# A helical minibinder against a putative HTH-type transcriptional regulator

The starting design is a 71-residue minibinder that lays its third helix against the helices of a putative HTH-type transcriptional regulator from Actinomycetes. All structures and effects on binding described here are computed predictions, not measurements.

Target: MTTTPRSASPDDAADAARTARELRSAVGQLRRRLLELSDNRELTPSQTALLSRLGKHGPATASALATAERVRPQSVAATLGVLEERGYVVRTPDPDDGRRQLVSLTPDGQEVFEGRRQAGHEWLTQALRERLDADERRTLAEAIALMERLTRP

Starting design: SSDLYNQFEAAIAGIDSADEQLETLFRAAEERRERLDADGDLSEEEKREERTAIGQATLTTMLQILADDDN

Here is the predicted structure of the unmutated complex.
Amino acid sequence: MTTTPRSASPDDAADAARTARELRSAVGQLRRRLLELSDNRELTPSQTALLSRLGKHGPATASALATAERVRPQSVAATLGVLEERGYVVRTPDPDDGRRQLVSLTPDGQEVFEGRRQAGHEWLTQALRERLDADERRTLAEAIALMERLTRP
Amino acid sequence: SSDLYNQFEAAIAGIDSADEQLETLFRAAEERRERLDADGDLSEEEKREERTAIGQATLTTMLQILADDDN
Repeated sequence: MTTTPRSASPDDAADAARTARELRSAVGQLRRRLLELSDNRELTPSQTALLSRLGKHGPATASALATAERVRPQSVAATLGVLEERGYVVRTPDPDDGRRQLVSLTPDGQEVFEGRRQAGHEWLTQALRERLDADERRTLAEAIALMERLTRP
Repeated sequence: SSDLYNQFEAAIAGIDSADEQLETLFRAAEERRERLDADGDLSEEEKREERTAIGQATLTTMLQILADDDN
């Protein structure tokens, strides 16, 4: 066996590449599971995103929502139409510019937004408690702290 | 109830960019861990439990940022 003792060996590069792929896969699978919880609440991902945006940031014009979600205005208009039909949003004239309309959550929309956030949290908490022991949860917490280090400049 | 989850959601409130939300989230989590480590009133067991709770809240919030960004 010919070895090269220098840093950044092929074994180190291969290990990092494998870890990066595995991290991306695991995060993606967990994210998809949270999105499936949204399906159990009878909303599409696009509907959920707009509801969540309105819940977190308050009233906005359809144009502002399209910009924020990086989607076309026609897609936002269609999604808002469904939310309005379901009683989750309303449009009211902008008091500062009567030519514009602000989209806001109704009380029913607010309740769905809050329930969706709570369901995701509860699912993850329950999954961690049922599927990992205390040592494994501590290991996971350390892994999360390491992920934070990856984002530092 | 999860006070940490609500604190992290509040920290990223009003931020439009998912990248900036993630940076802010991880900074808030780091600051929370630093305060925890400096807390002289907590046992090592209590600190371990709180570190786990910080990690869980961080993971939950990160996943929701990524889910919202993917729409």

On binder helix 3, L59, M62 and L63 meet a hydrophobic surface that includes target L30, L34, L124, I144 and M147. Helix 2 lies by target E148, while binder D16 and D68 form salt bridges with target R53 and K56. All mutations are in the binder, each made on the best design so far.

## 1. Q64N/D68P

With Q64N/D68P, the binder is predicted to hold the target more loosely. On helix 3, Q64 grazes target L34, R117 and G120, and D68 pairs with target K56. The variant has no reliable pose. Proline removes a charge and may disturb the helix, but neither mutation can be singled out.

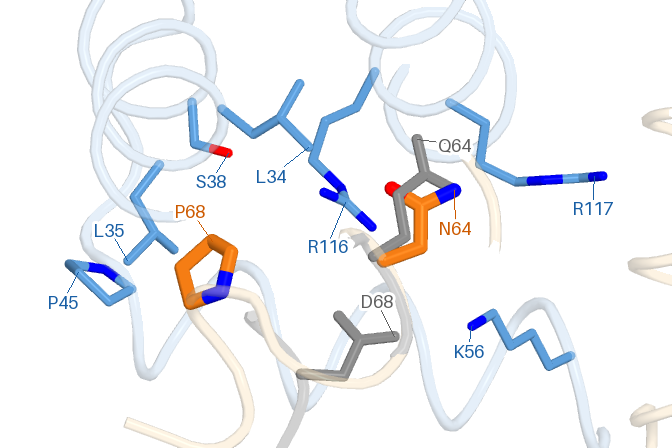
Q64N/D68P overlaid on the earlier pose, with old side chains gray, new ones orange, and target residues, including L34, K56 and R117, blue. Each close-up shows one of several predicted models, with close polar atoms joined by dashes; a bond that most other predictions lack is treated as absent in the text.

## 2. E30R

The model gives E30R improved binding, and the mutation is kept. On helix 2, E30 pairs with target R152 but sits near the like charge of target E148. Arginine packs against E148, and this charge match appears to outweigh the new repulsion from R152.

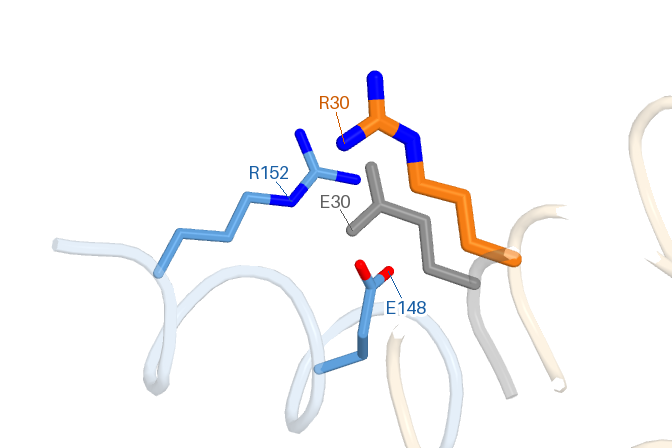
E30R beside target E148 and R152.

## 3. F26L

Against the best design so far, F26L loses on predicted affinity. Both side chains reach from helix 2 to target E148 and T151, so the contacts do not explain the loss. The broader aromatic ring may cover them better.

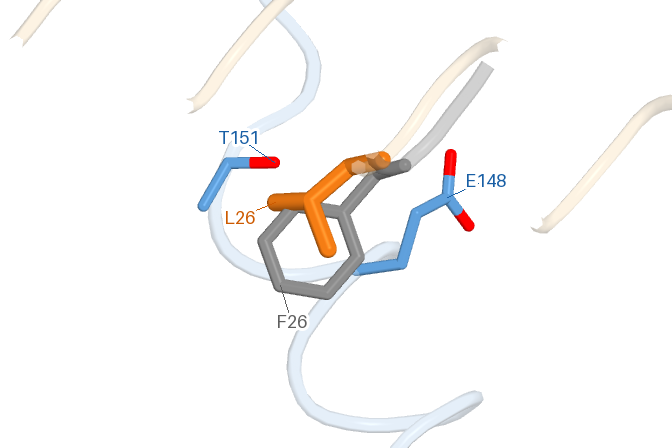
F26L beside target E148 and T151.

## 4. D16W

With D16W, modelled binding drops sharply. In this design, loop residue D16 only brushes target H57. The variant cannot be placed with confidence, leaving the cause unclear.

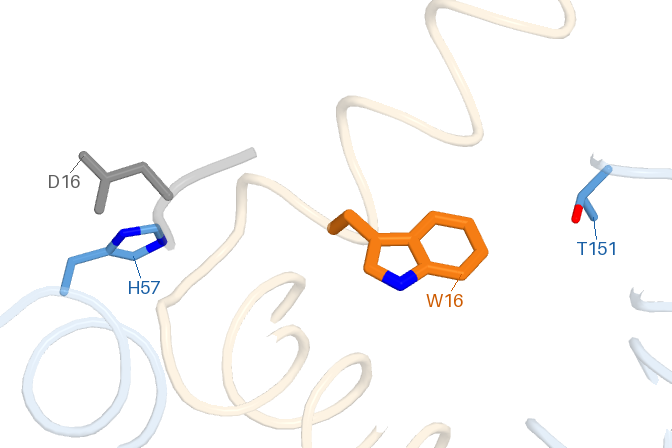
D16W overlaid on the earlier pose, with target H57 and T151.

## 5. R30L

R30L is predicted to bind more loosely than the best design so far. Leucine still touches target E148 and avoids repulsion from target R152, and binder T58 gains contact with E148. Since arginine outperforms both leucine and glutamate, positive charge near E148 seems to matter.

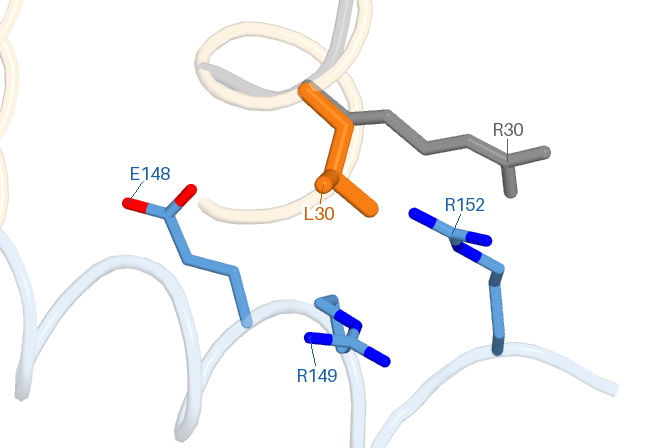
R30L with target E148, R149 and R152, the old binder overlaid on the new pose.

## 6. L63A

L63A is predicted to bind far more loosely. L63, on helix 3, rests against target L30 and R31, whereas the variant finds no dependable pose. Shortening the side chain probably leaves a gap in the hydrophobic interface.

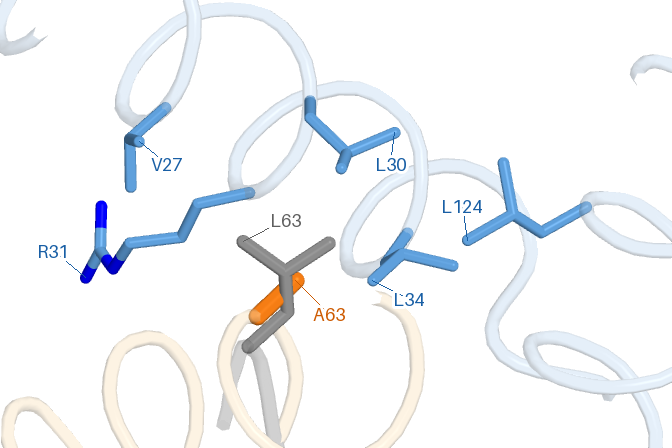
L63A among target V27, L30, R31, L34 and L124.

## 7. Q56E

For Q56E, the model indicates improved binding, and the mutation is carried forward. Glutamate preserves this helix 3 position's contact with target L128 and adds a salt bridge to target R137. That pairing plausibly explains the gain, although binder L63 loses contact with target R31.

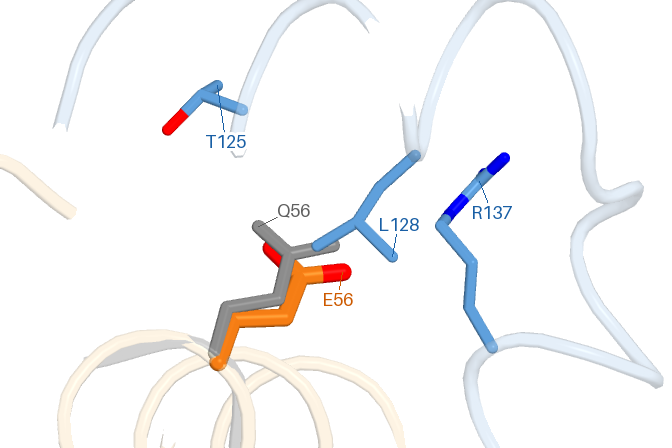
Q56E with target T125, L128 and R137.

## 8. L63A

Made again, now alongside Q56E, L63A loses on predicted affinity. Leucine here touches target L30 and L34, while alanine reaches only L30. Binder L66 also stops packing against target R31, and binder D68 loses a salt bridge to target R116, suggesting that leucine helps seat the end of the helix.

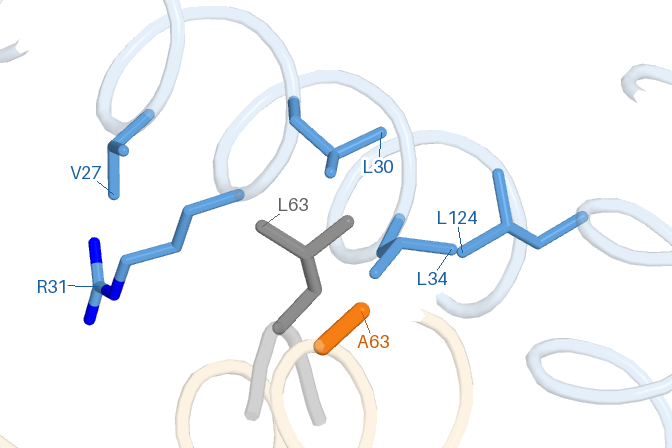
L63A in the Q56E background, with target L30, R31 and L34.

## 9. L63E

With L63E, computed binding falls steeply, and no trustworthy pose emerges. Taking leucine's place against target L30 and L34 would bury a carboxylate among nonpolar groups, presumably at a high cost in lost hydration.

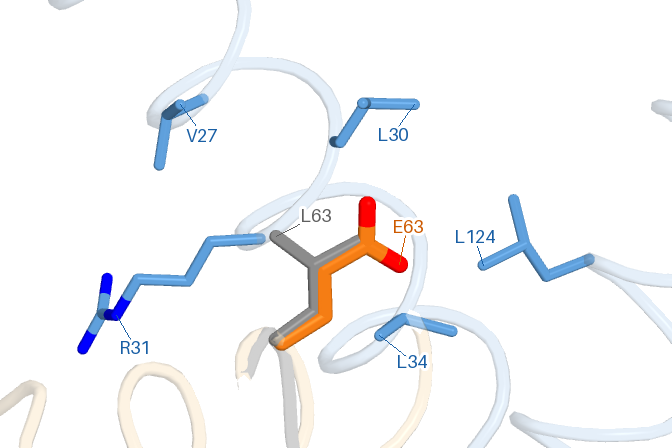
L63E overlaid on the earlier pose, with target V27, L30, L34 and L124.

## 10. L66K

L66K is expected to be a weaker binder than the best design so far. Near the end of helix 3, L66 lies against target R31 and makes a backbone hydrogen bond to it. Lysine scarcely reaches R31, perhaps because their charges repel. Binder L63 and I65 gain backbone hydrogen bonds to R31, and binder Y5 meets target R117, but binder A67 leaves target L35 and binder D68 loses salt bridges to target R116 and R117.

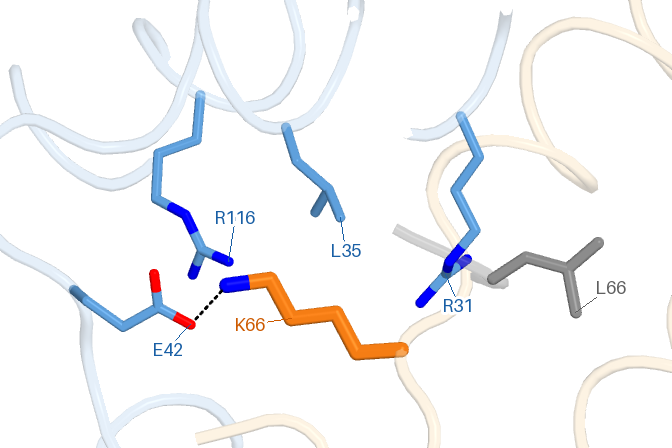
L66K with target R31, L35 and R116, the old binder overlaid on the new pose.

## 11. R48E

R48E is predicted to bind about as well as the best design so far, and is not kept. On helix 3, glutamate turns a like-charge contact with target R138 into a salt bridge, but lies near target E142. The attraction and the new repulsion may cancel.

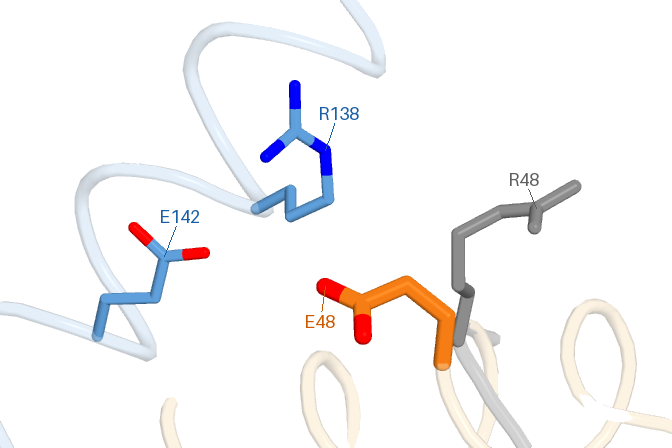
R48E with target R138 and E142.

## 12. E56W/A67N

The model gives E56W/A67N severely impaired binding. Beforehand, E56 engages target L128 and R137, and A67, farther along helix 3, touches target L35. Afterward, the pose is uncertain. The lost charge, the added bulk or a polar group beside L35 could each contribute.

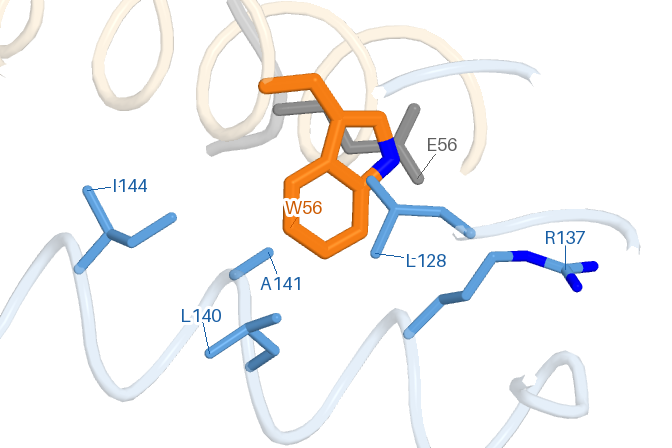
E56W with target L128, R137, L140, A141 and I144.

## 13. T60F

Against the best design so far, T60F wins on predicted affinity and is retained. On helix 3, threonine touches only target H121, while phenylalanine spans target G120, H121 and L124. Glycine's lack of a side chain probably leaves a hollow for the ring.

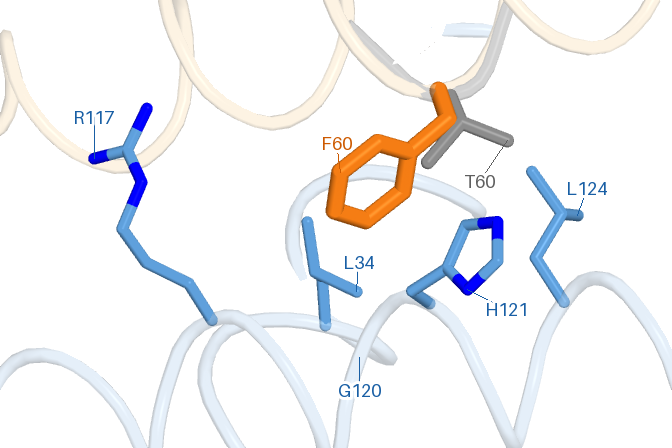
T60F with target G120, H121 and L124.

## 14. Y5S/D70E

With Y5S/D70E, modelled binding holds roughly steady, and neither mutation is kept. On helix 1, Y5 skims target R117 and H121, and serine skims only H121. In the binder's tail, E70 trades a glancing contact with target R31 for packing against target A49, while binder D68 loses its salt bridge to target R117. These changes may be minor or may offset one another.

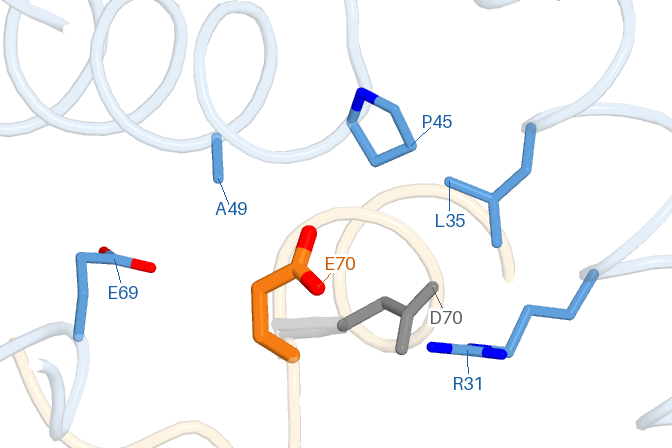
D70E with target R31, P45 and A49.

## 15. D16W/Q64M

D16W/Q64M is predicted to bind more tightly than the best design so far, and both mutations are kept. Loop residue 16 exchanges its salt bridge with target R53 for a backbone hydrogen bond, and the tryptophan nestles among target R53, H57, A60, A64, L65 and A68. On helix 3, M64 retains glutamine's contact with target R117 and adds target L34. Binder D68 also gains contact with target S52.

Both mutations plausibly bury more nonpolar surface, but neither can take the credit. D16W alone fares poorly in design 4, so its fit may depend on Q64M or on the intervening mutations.

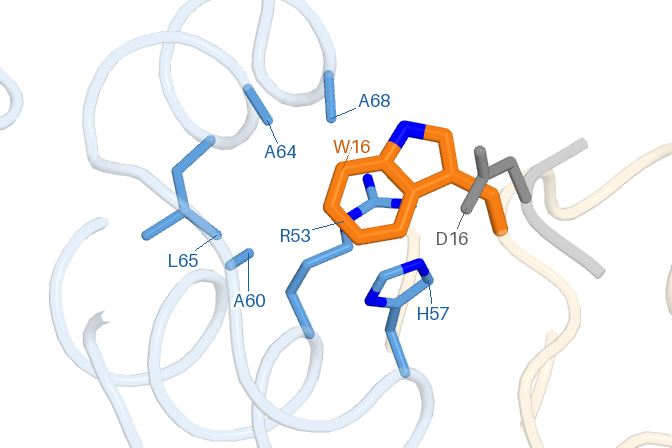
D16W with target R53, H57, A60, A64, L65 and A68.

## 16. D68M

D68M is expected to loosen binding. At the end of helix 3, D68 touches target S52 and forms salt bridges with target K56 and R116. Methionine keeps only the S52 contact, and binder W16 loses touch with target A64. This basic patch appears to prefer an acidic partner.

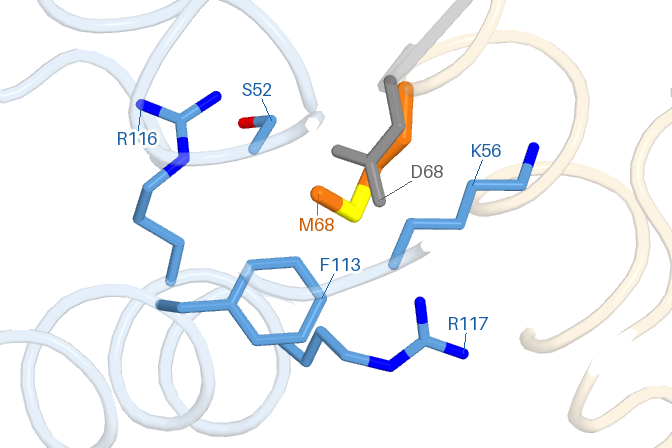
D68M with target S52, K56 and R116.

## The final design

The best design overall is design 15, which carries D16W/E30R/Q56E/T60F/Q64M. It is predicted to bind far better than the start, with a confidently modelled interface.

Final design: SSDLYNQFEAAIAGIWSADEQLETLFRAARERRERLDADGDLSEEEKREERTAIGEATLFTMLMILADDDN

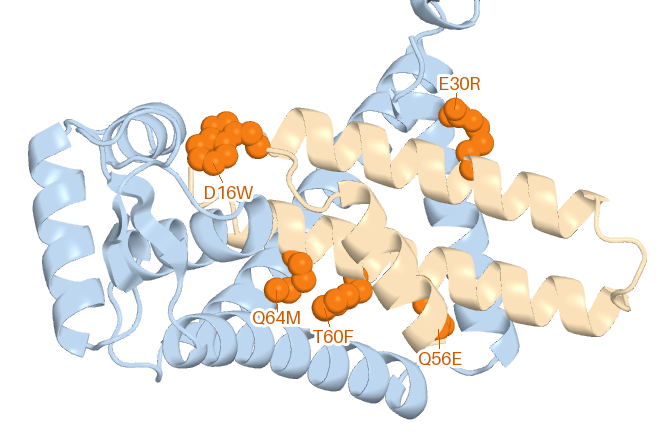
The final complex, with the target pale blue, the binder pale orange and side chains that differ from the start as orange spheres.

## What this target wants from a binder

The predictions favor a helix with a substantial hydrophobic face: leucine at binder position 63 against target L30 and L34, phenylalanine at 60 over target G120, H121 and L124, and leucine at 66 along target R31. Binder L59 and M62 share this face but are untested. On helix 2, phenylalanine is preferred to leucine at 26. Binder W16 and M64 are favored as a pair, in a design already carrying E56 and F60.

Around this core, the predictions favor complementary charges: arginine at binder position 30 for target E148, glutamate at 56 for target R137, and aspartate at 68 for target K56 and R116. Reversing the charge at binder position 48, where target charges are mixed, brings no clear benefit. The predictions disfavor shrinking or charging binder position 63, placing lysine at 66, and giving up the matched charges at 30, 56 and 68.